# Exploring replacements in a minibinder against RuvC

The target is the crossover junction endodeoxyribonuclease RuvC from Acinetobacter baumannii.

Target sequence: MPLIIGIDPGSRLTGYGIIEKDGSKLRFVDAGTIRTETQEMPERLKRIFAGVERIVKFHGPTEAAVEQVFMAQNPDSALKLGQARGAAIAALVNLDLQVAEYTARQIKQSVVGYGAADKEQVQMMVMRLLNLTIKPQADAADALAAAICHAHASGSMSKLTVLNALGGMARGRSRSSSRRR

Starting binder sequence: SDKEVKSKDFIRGGKKYRLVIWQMEGDPNSFAVVLYDENGDIVYEGIVPSEEEAIRFFKFLLQ

All structures and binding changes here are computed predictions, not measurements.

## Ile42Glu, Val43Ile and Arg56Glu

Q: Would Ile42Glu, Val43Ile and Arg56Glu be a step backward for this binder?

A: Yes, predicted binding worsens sharply. In the starting binder, our parent sequence, Ile42 rests against target Arg35, Val43 against target Arg47, and helical Arg56 against target Phe58. The mutant cannot be placed reliably on RuvC, so its contacts offer no explanation. The parent sequence stays.

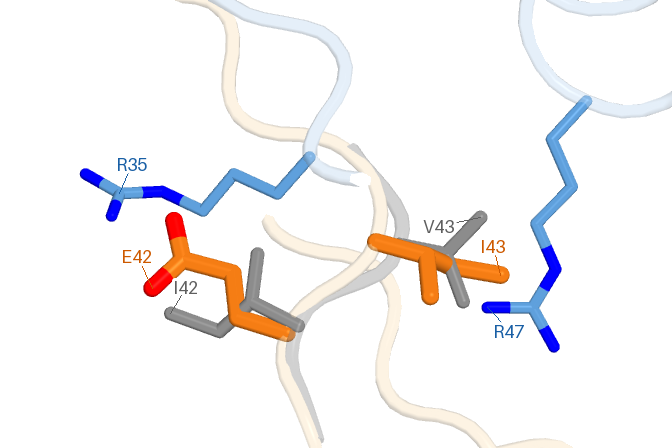
Val43Ile and Ile42Glu near target Arg35 and Arg47, with old side chains gray, new ones orange and target residues blue. In every panel, a dashed line is a polar contact in that particular model; a bond that most other predictions lack is treated as absent in the text.

## Lys15Arg, Glu45Arg and Ile47Ser

Q: Verdict on Lys15Arg, Glu45Arg and Ile47Ser?

A: Strongly detrimental in the prediction. Binder Lys15 has no steady partner, but Glu45 and Ile47, on the fourth strand, form backbone hydrogen bonds with target Thr33 and Ala31, pairing strand with strand. Reversing a charge and removing a hydrophobic side chain might unsettle this edge, though the mutant's pose is too uncertain to tell. None is kept.

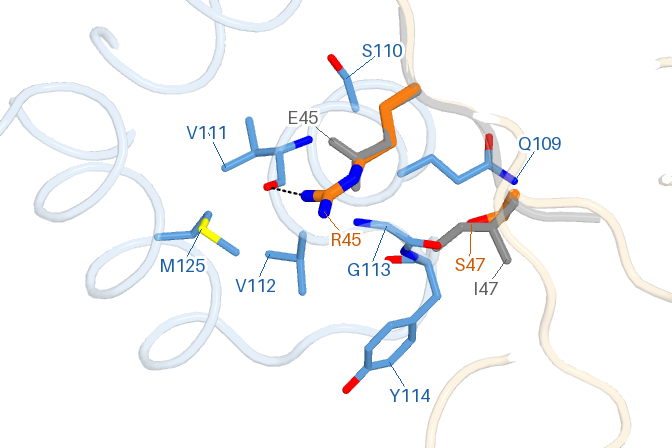
Glu45Arg and Ile47Ser, with the old binder overlaid on the new pose near target Gln109 through Tyr114.

## Val43Trp

Q: Is Val43Trp a neutral change as far as binding goes?

A: No, it's predicted to be beneficial. On the binder's fourth strand, tryptophan preserves valine's backbone pairing with target Arg35 and its packing against target Arg47. It adds a hydrogen bond to the Arg47 backbone and reaches target Arg54. A broad ring with a hydrogen-bond donor plausibly suits this arginine-lined helix. Nearby, binder Asp37 settles against target Arg47, and binder Asp41 hydrogen-bonds to target Thr38. This mutant becomes the parent sequence.

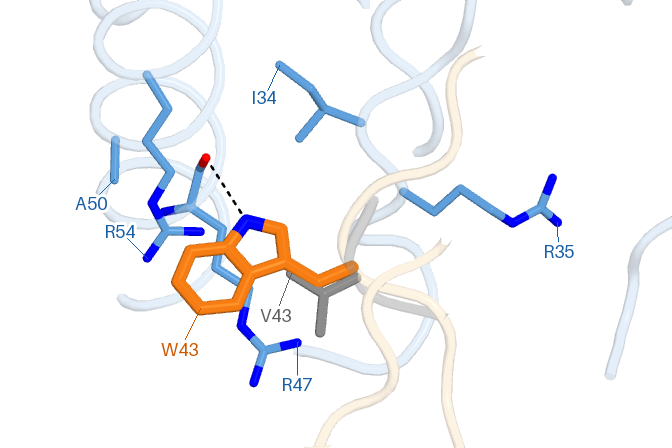
Val43Trp with target Arg35, Arg47 and Arg54.

## Ile42Glu, Ile47Ser and Phe57Leu

Q: Are Ile42Glu, Ile47Ser and Phe57Leu harmful or helpful to the complex?

A: Very harmful, according to the model. Binder Glu42 only grazes target Arg35, where isoleucine sits snugly. Ser47 retains the backbone bonds to target Asp30 and Ala31, and Leu57 still meets target Phe58. However, the binder helix loses contacts from Glu53 to target Phe58 and from Leu61 to target Arg54. Looser packing may be responsible, and the parent sequence stands.

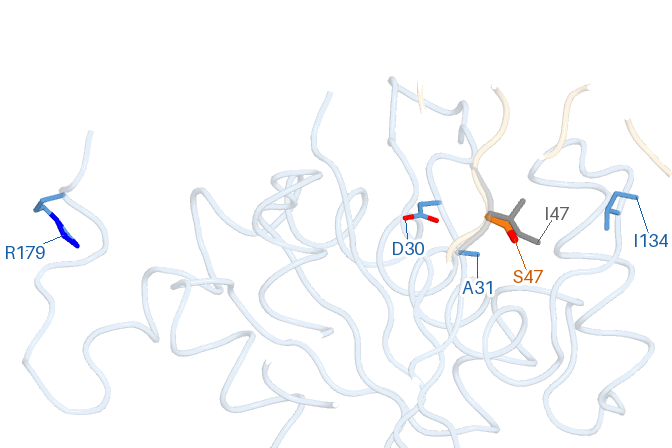
Ile47Ser with target Asp30, Ala31 and Ile134.

## Ile47Leu

Q: Would Ile47Leu be a step backward?

A: Yes, predicted binding slips slightly. Leucine keeps the strand's backbone bonds and adds contact with target Ile134. Meanwhile, binder Tyr44 leaves target Tyr16 and Ile55 for Ile34, giving up its hydrogen bond to Tyr16. That rearrangement may outweigh the gain, and Ile47 stays.

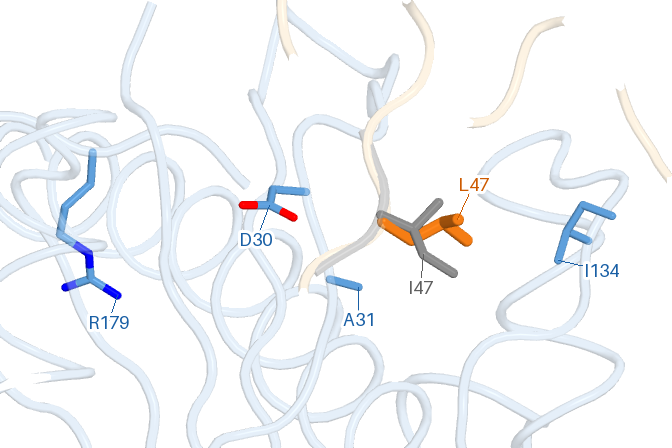
Ile47Leu with target Asp30, Ala31 and Ile134.

## Asp2Gln, Tyr36Trp and Glu45Trp

Q: Verdict on Asp2Gln, Tyr36Trp and Glu45Trp?

A: Highly detrimental to computed binding. Binder Asp2 and Tyr36 make no lasting target contact, whereas Glu45 pairs with target Thr33. This casts suspicion on Glu45Trp, but extra bulk at position 36 could also disturb the binder's own sheet. No dependable pose emerges to settle the matter, and the mutant is dropped.

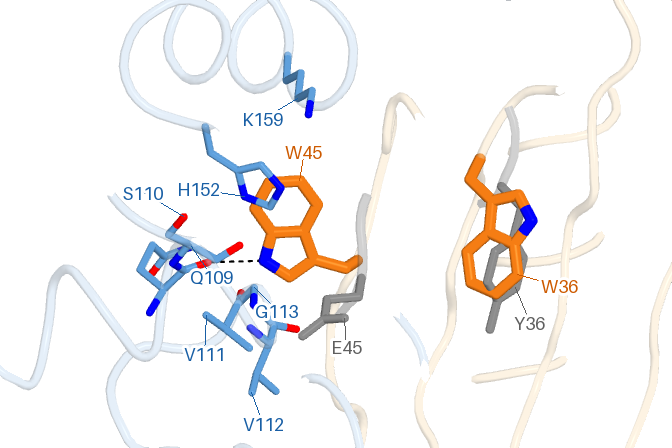
Glu45Trp and Tyr36Trp, with the old binder overlaid on the new pose near target Gln109 through Gly113, His152 and Lys159.

## Ile42Gln, Trp43Glu and Phe57Leu

Q: Are Ile42Gln, Trp43Glu and Phe57Leu neutral for binding?

A: Yes, about neutral in the prediction. Binder Gln42 hardly reaches target Arg35, while Leu57 maintains contact with target Phe58. Glu43 gives up tryptophan's extra contacts but forms a salt bridge with target Arg47, so charge attraction may compensate for the missing ring. The parent sequence is unchanged.

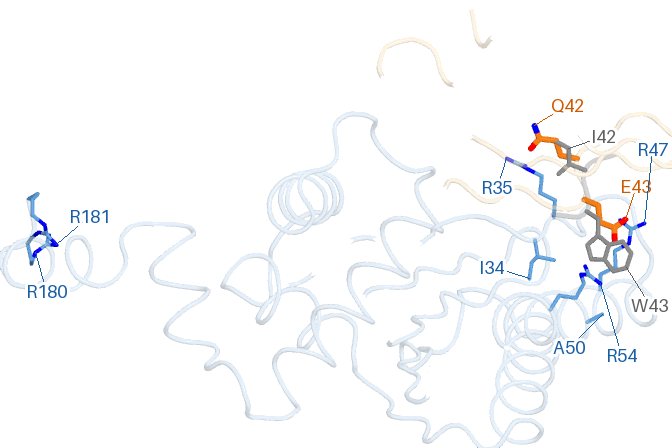
Trp43Glu and Ile42Gln with target Arg35, Arg47 and Arg54.

## Ile42Glu, Trp43Ile and Phe57Leu

Q: Do Ile42Glu, Trp43Ile and Phe57Leu harm or help the complex?

A: Neither; modelled binding is roughly level. Here binder Glu42 forms a salt bridge with target Arg35, perhaps offsetting the loss of tryptophan's reach and of binder Asp37's bridge to target Arg47. Leu57 still touches target Phe58.

Because Ile42Glu and Phe57Leu are tolerated here, Ile47Ser looks the likelier culprit in their earlier combination, although position 43 also differs. Nothing is carried forward.

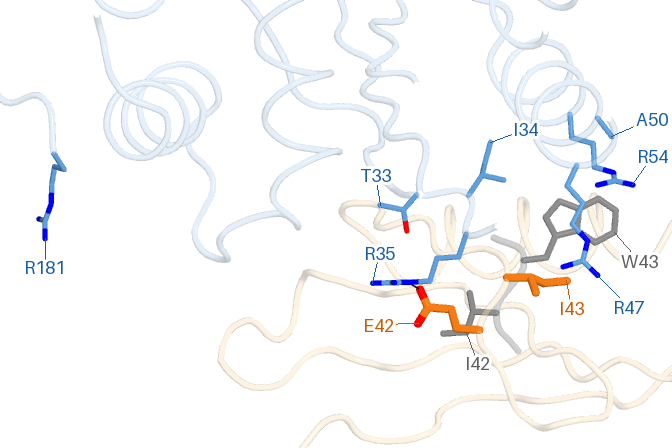
Trp43Ile and Ile42Glu with target Arg35, Arg47 and Arg54.

## Asp2Gln, Asp27Phe and Gly46Leu

Q: Would Asp2Gln, Asp27Phe and Gly46Leu set this binder back?

A: Yes, expected binding falls steeply. Binder position 2 remains without a steady partner, and loop residue Phe27 cannot reproduce aspartate's hydrogen bond to target Thr133. Leu46 puts bulk where glycine has none, against target Tyr16 and Ile55, while binder Tyr44 loses its hold on Tyr16. Crowding along the paired strand is a plausible cause, though it is not tested alone. The parent sequence remains.

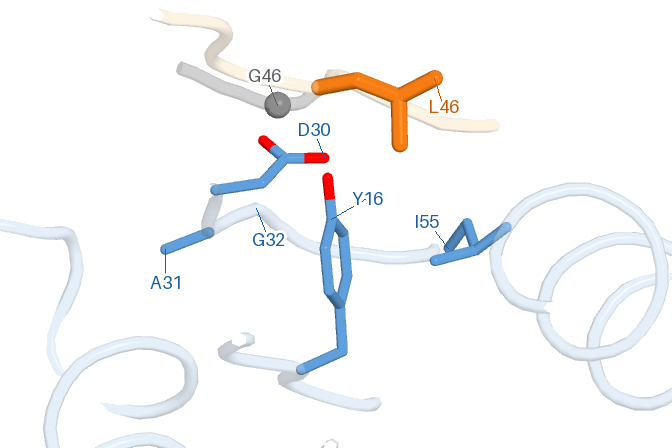
Gly46Leu with target Tyr16, Gly32 and Ile55.

## Glu25Gln, Glu45Ser and Ile47Val

Q: Verdict on Glu25Gln, Glu45Ser and Ile47Val?

A: Severely detrimental, the model predicts. Binder position 25 only brushes target Ile134 either way, and Ser45 still pairs with target Thr33. Val47, however, loses the backbone bond to target Asp30. Hydrogen bonds from binder Asp27 to target Thr133 and binder Trp43 to target Arg47 also disappear, suggesting that the changes spread across the interface. All are discarded.

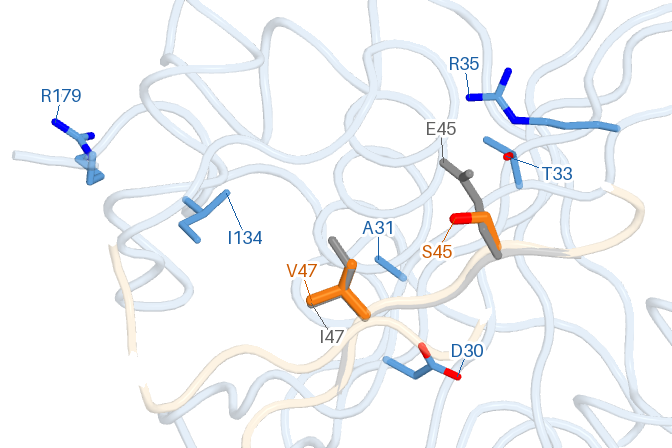
Ile47Val and Glu45Ser with target Asp30, Ala31 and Thr33.

## Asp27Asn, Glu45Ile and Leu61Met

Q: Is the combination of Asp27Asn, Glu45Ile and Leu61Met neutral?

A: No, it's predicted to be very detrimental. Each new residue keeps its target partners: Thr133 and Ile134 for Asn27, Thr33 for Ile45, and Arg54 for Met61. The losses lie elsewhere, as binder Asp37 and Trp43 loosen around target Arg47 and binder Pro49 leaves target Phe28. The contacts do not reveal which replacement is responsible. The parent sequence holds.

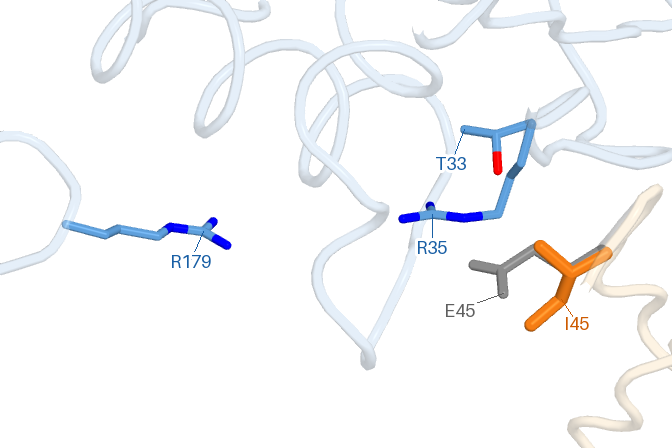
Glu45Ile with target Thr33, Arg35 and Arg179.

## Asp41Asn, Tyr44Phe and Phe57Leu

Q: Are Asp41Asn, Tyr44Phe and Phe57Leu harmful or helpful?

A: Slightly helpful to predicted binding. Binder Asn41 preserves the loop's hydrogen bond to target Thr38. Phe44 lacks tyrosine's hydroxyl and its bonds to target Tyr16 and Asp30, yet still nestles against Tyr16 and Ile55, suggesting that the ring matters most. Leu57 stays on target Phe58 as binder Glu53 slips away. No new contact explains the small gain, but all three replacements enter the parent sequence.

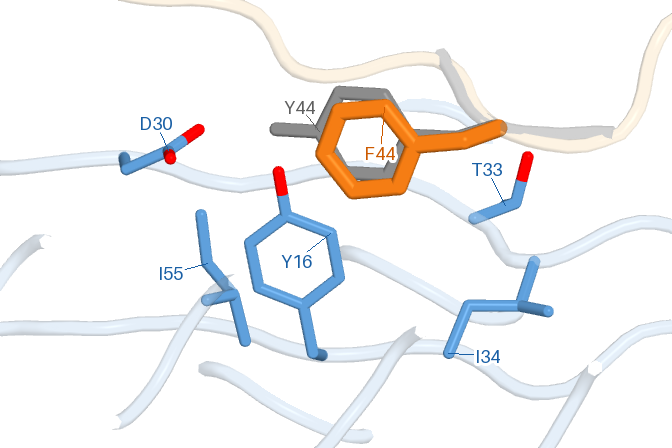
Tyr44Phe with target Tyr16, Asp30 and Ile55.

## Ser30Leu, Trp43Leu and Glu53Met

Q: Would Ser30Leu, Trp43Leu and Glu53Met be a step backward?

A: No, the model sees a step forward. Binder Ser30, in a loop, and Glu53, in the helix, scarcely reach the target, whereas Leu30 lies against target Ile134 and Met53 against target Phe58. Leu43 keeps only the backbone pairing with target Arg35, and target Arg47 trades binder Asp37 for a hydrogen bond with binder Tyr17.

Better coverage of the hydrophobic patches may outweigh losing tryptophan, though no replacement can take sole credit. This mutant becomes the parent sequence.

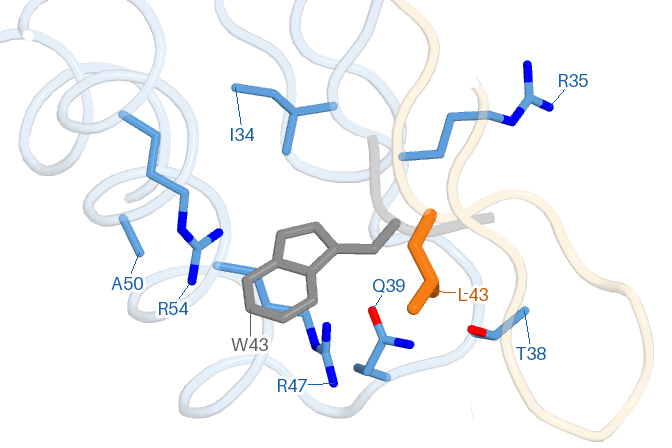
Trp43Leu with target Arg35, Arg47 and Arg54.

## Glu45Met

Q: Verdict on Glu45Met?

A: Detrimental to predicted binding. The backbone bond to target Thr33 survives, and binder Pro49 and Met53 even gain contacts with target Val29 and His59, respectively, so the contacts don't explain the decline. Glutamate's negative charge may complement nearby target Arg35 without forming a steady salt bridge. That would fit the poor showing of mutants carrying arginine, tryptophan, serine or isoleucine here. Glu45 stays.

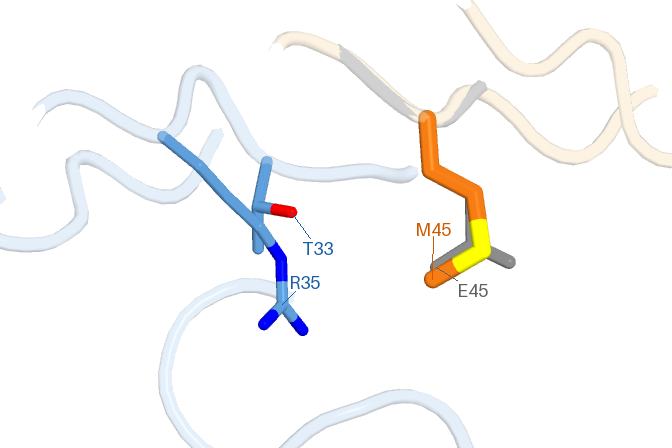
Glu45Met with target Thr33 and Arg35.

## What RuvC wants from a binder

The best design carries Ser30Leu, Asp41Asn, Val43Leu, Tyr44Phe, Glu53Met and Phe57Leu. It has a confidently modelled interface and is predicted to bind far better than the starting binder.

Final binder sequence: SDKEVKSKDFIRGGKKYRLVIWQMEGDPNLFAVVLYDENGNILFEGIVPSEEMAIRLFKFLLQ

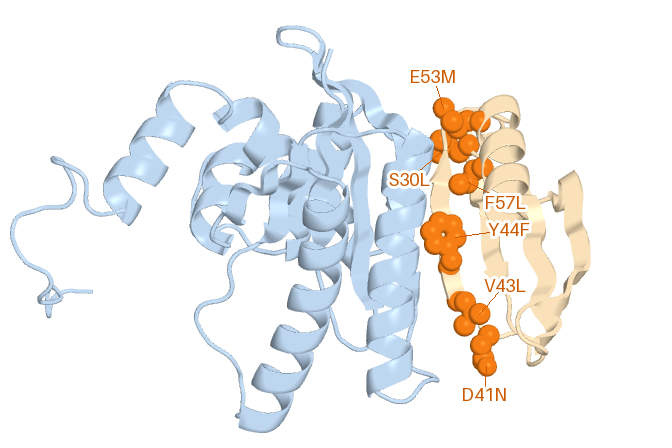
The whole final complex, with the target pale blue, the binder pale orange and side chains that differ from the start as orange spheres.

The predictions favor a binder strand whose positions 43, 45 and 47 pair with the backbone of target Arg35, Thr33 and Ala31. Along it, they prefer glutamate at 45, isoleucine at 47 and an aromatic ring at 44 facing target Tyr16 and Ile55. Position 43 is more permissive: tryptophan beats valine, while glutamate, isoleucine and leucine are accommodated alongside other replacements.

Around that strand, the favored design sets hydrophobic side chains at binder positions 24 and 30 against target Ile134, and at 53, 57 and 60 against target Phe58. Binder Asp27 and Tyr17 supply hydrogen bonds to target Thr133 and Arg47.

The predictions argue against replacing binder Glu45 or reshaping Ile47, even when the backbone pairing survives. More tentatively, they discourage bulk at Gly46 and changes that pull the ring at 44 away from target Tyr16.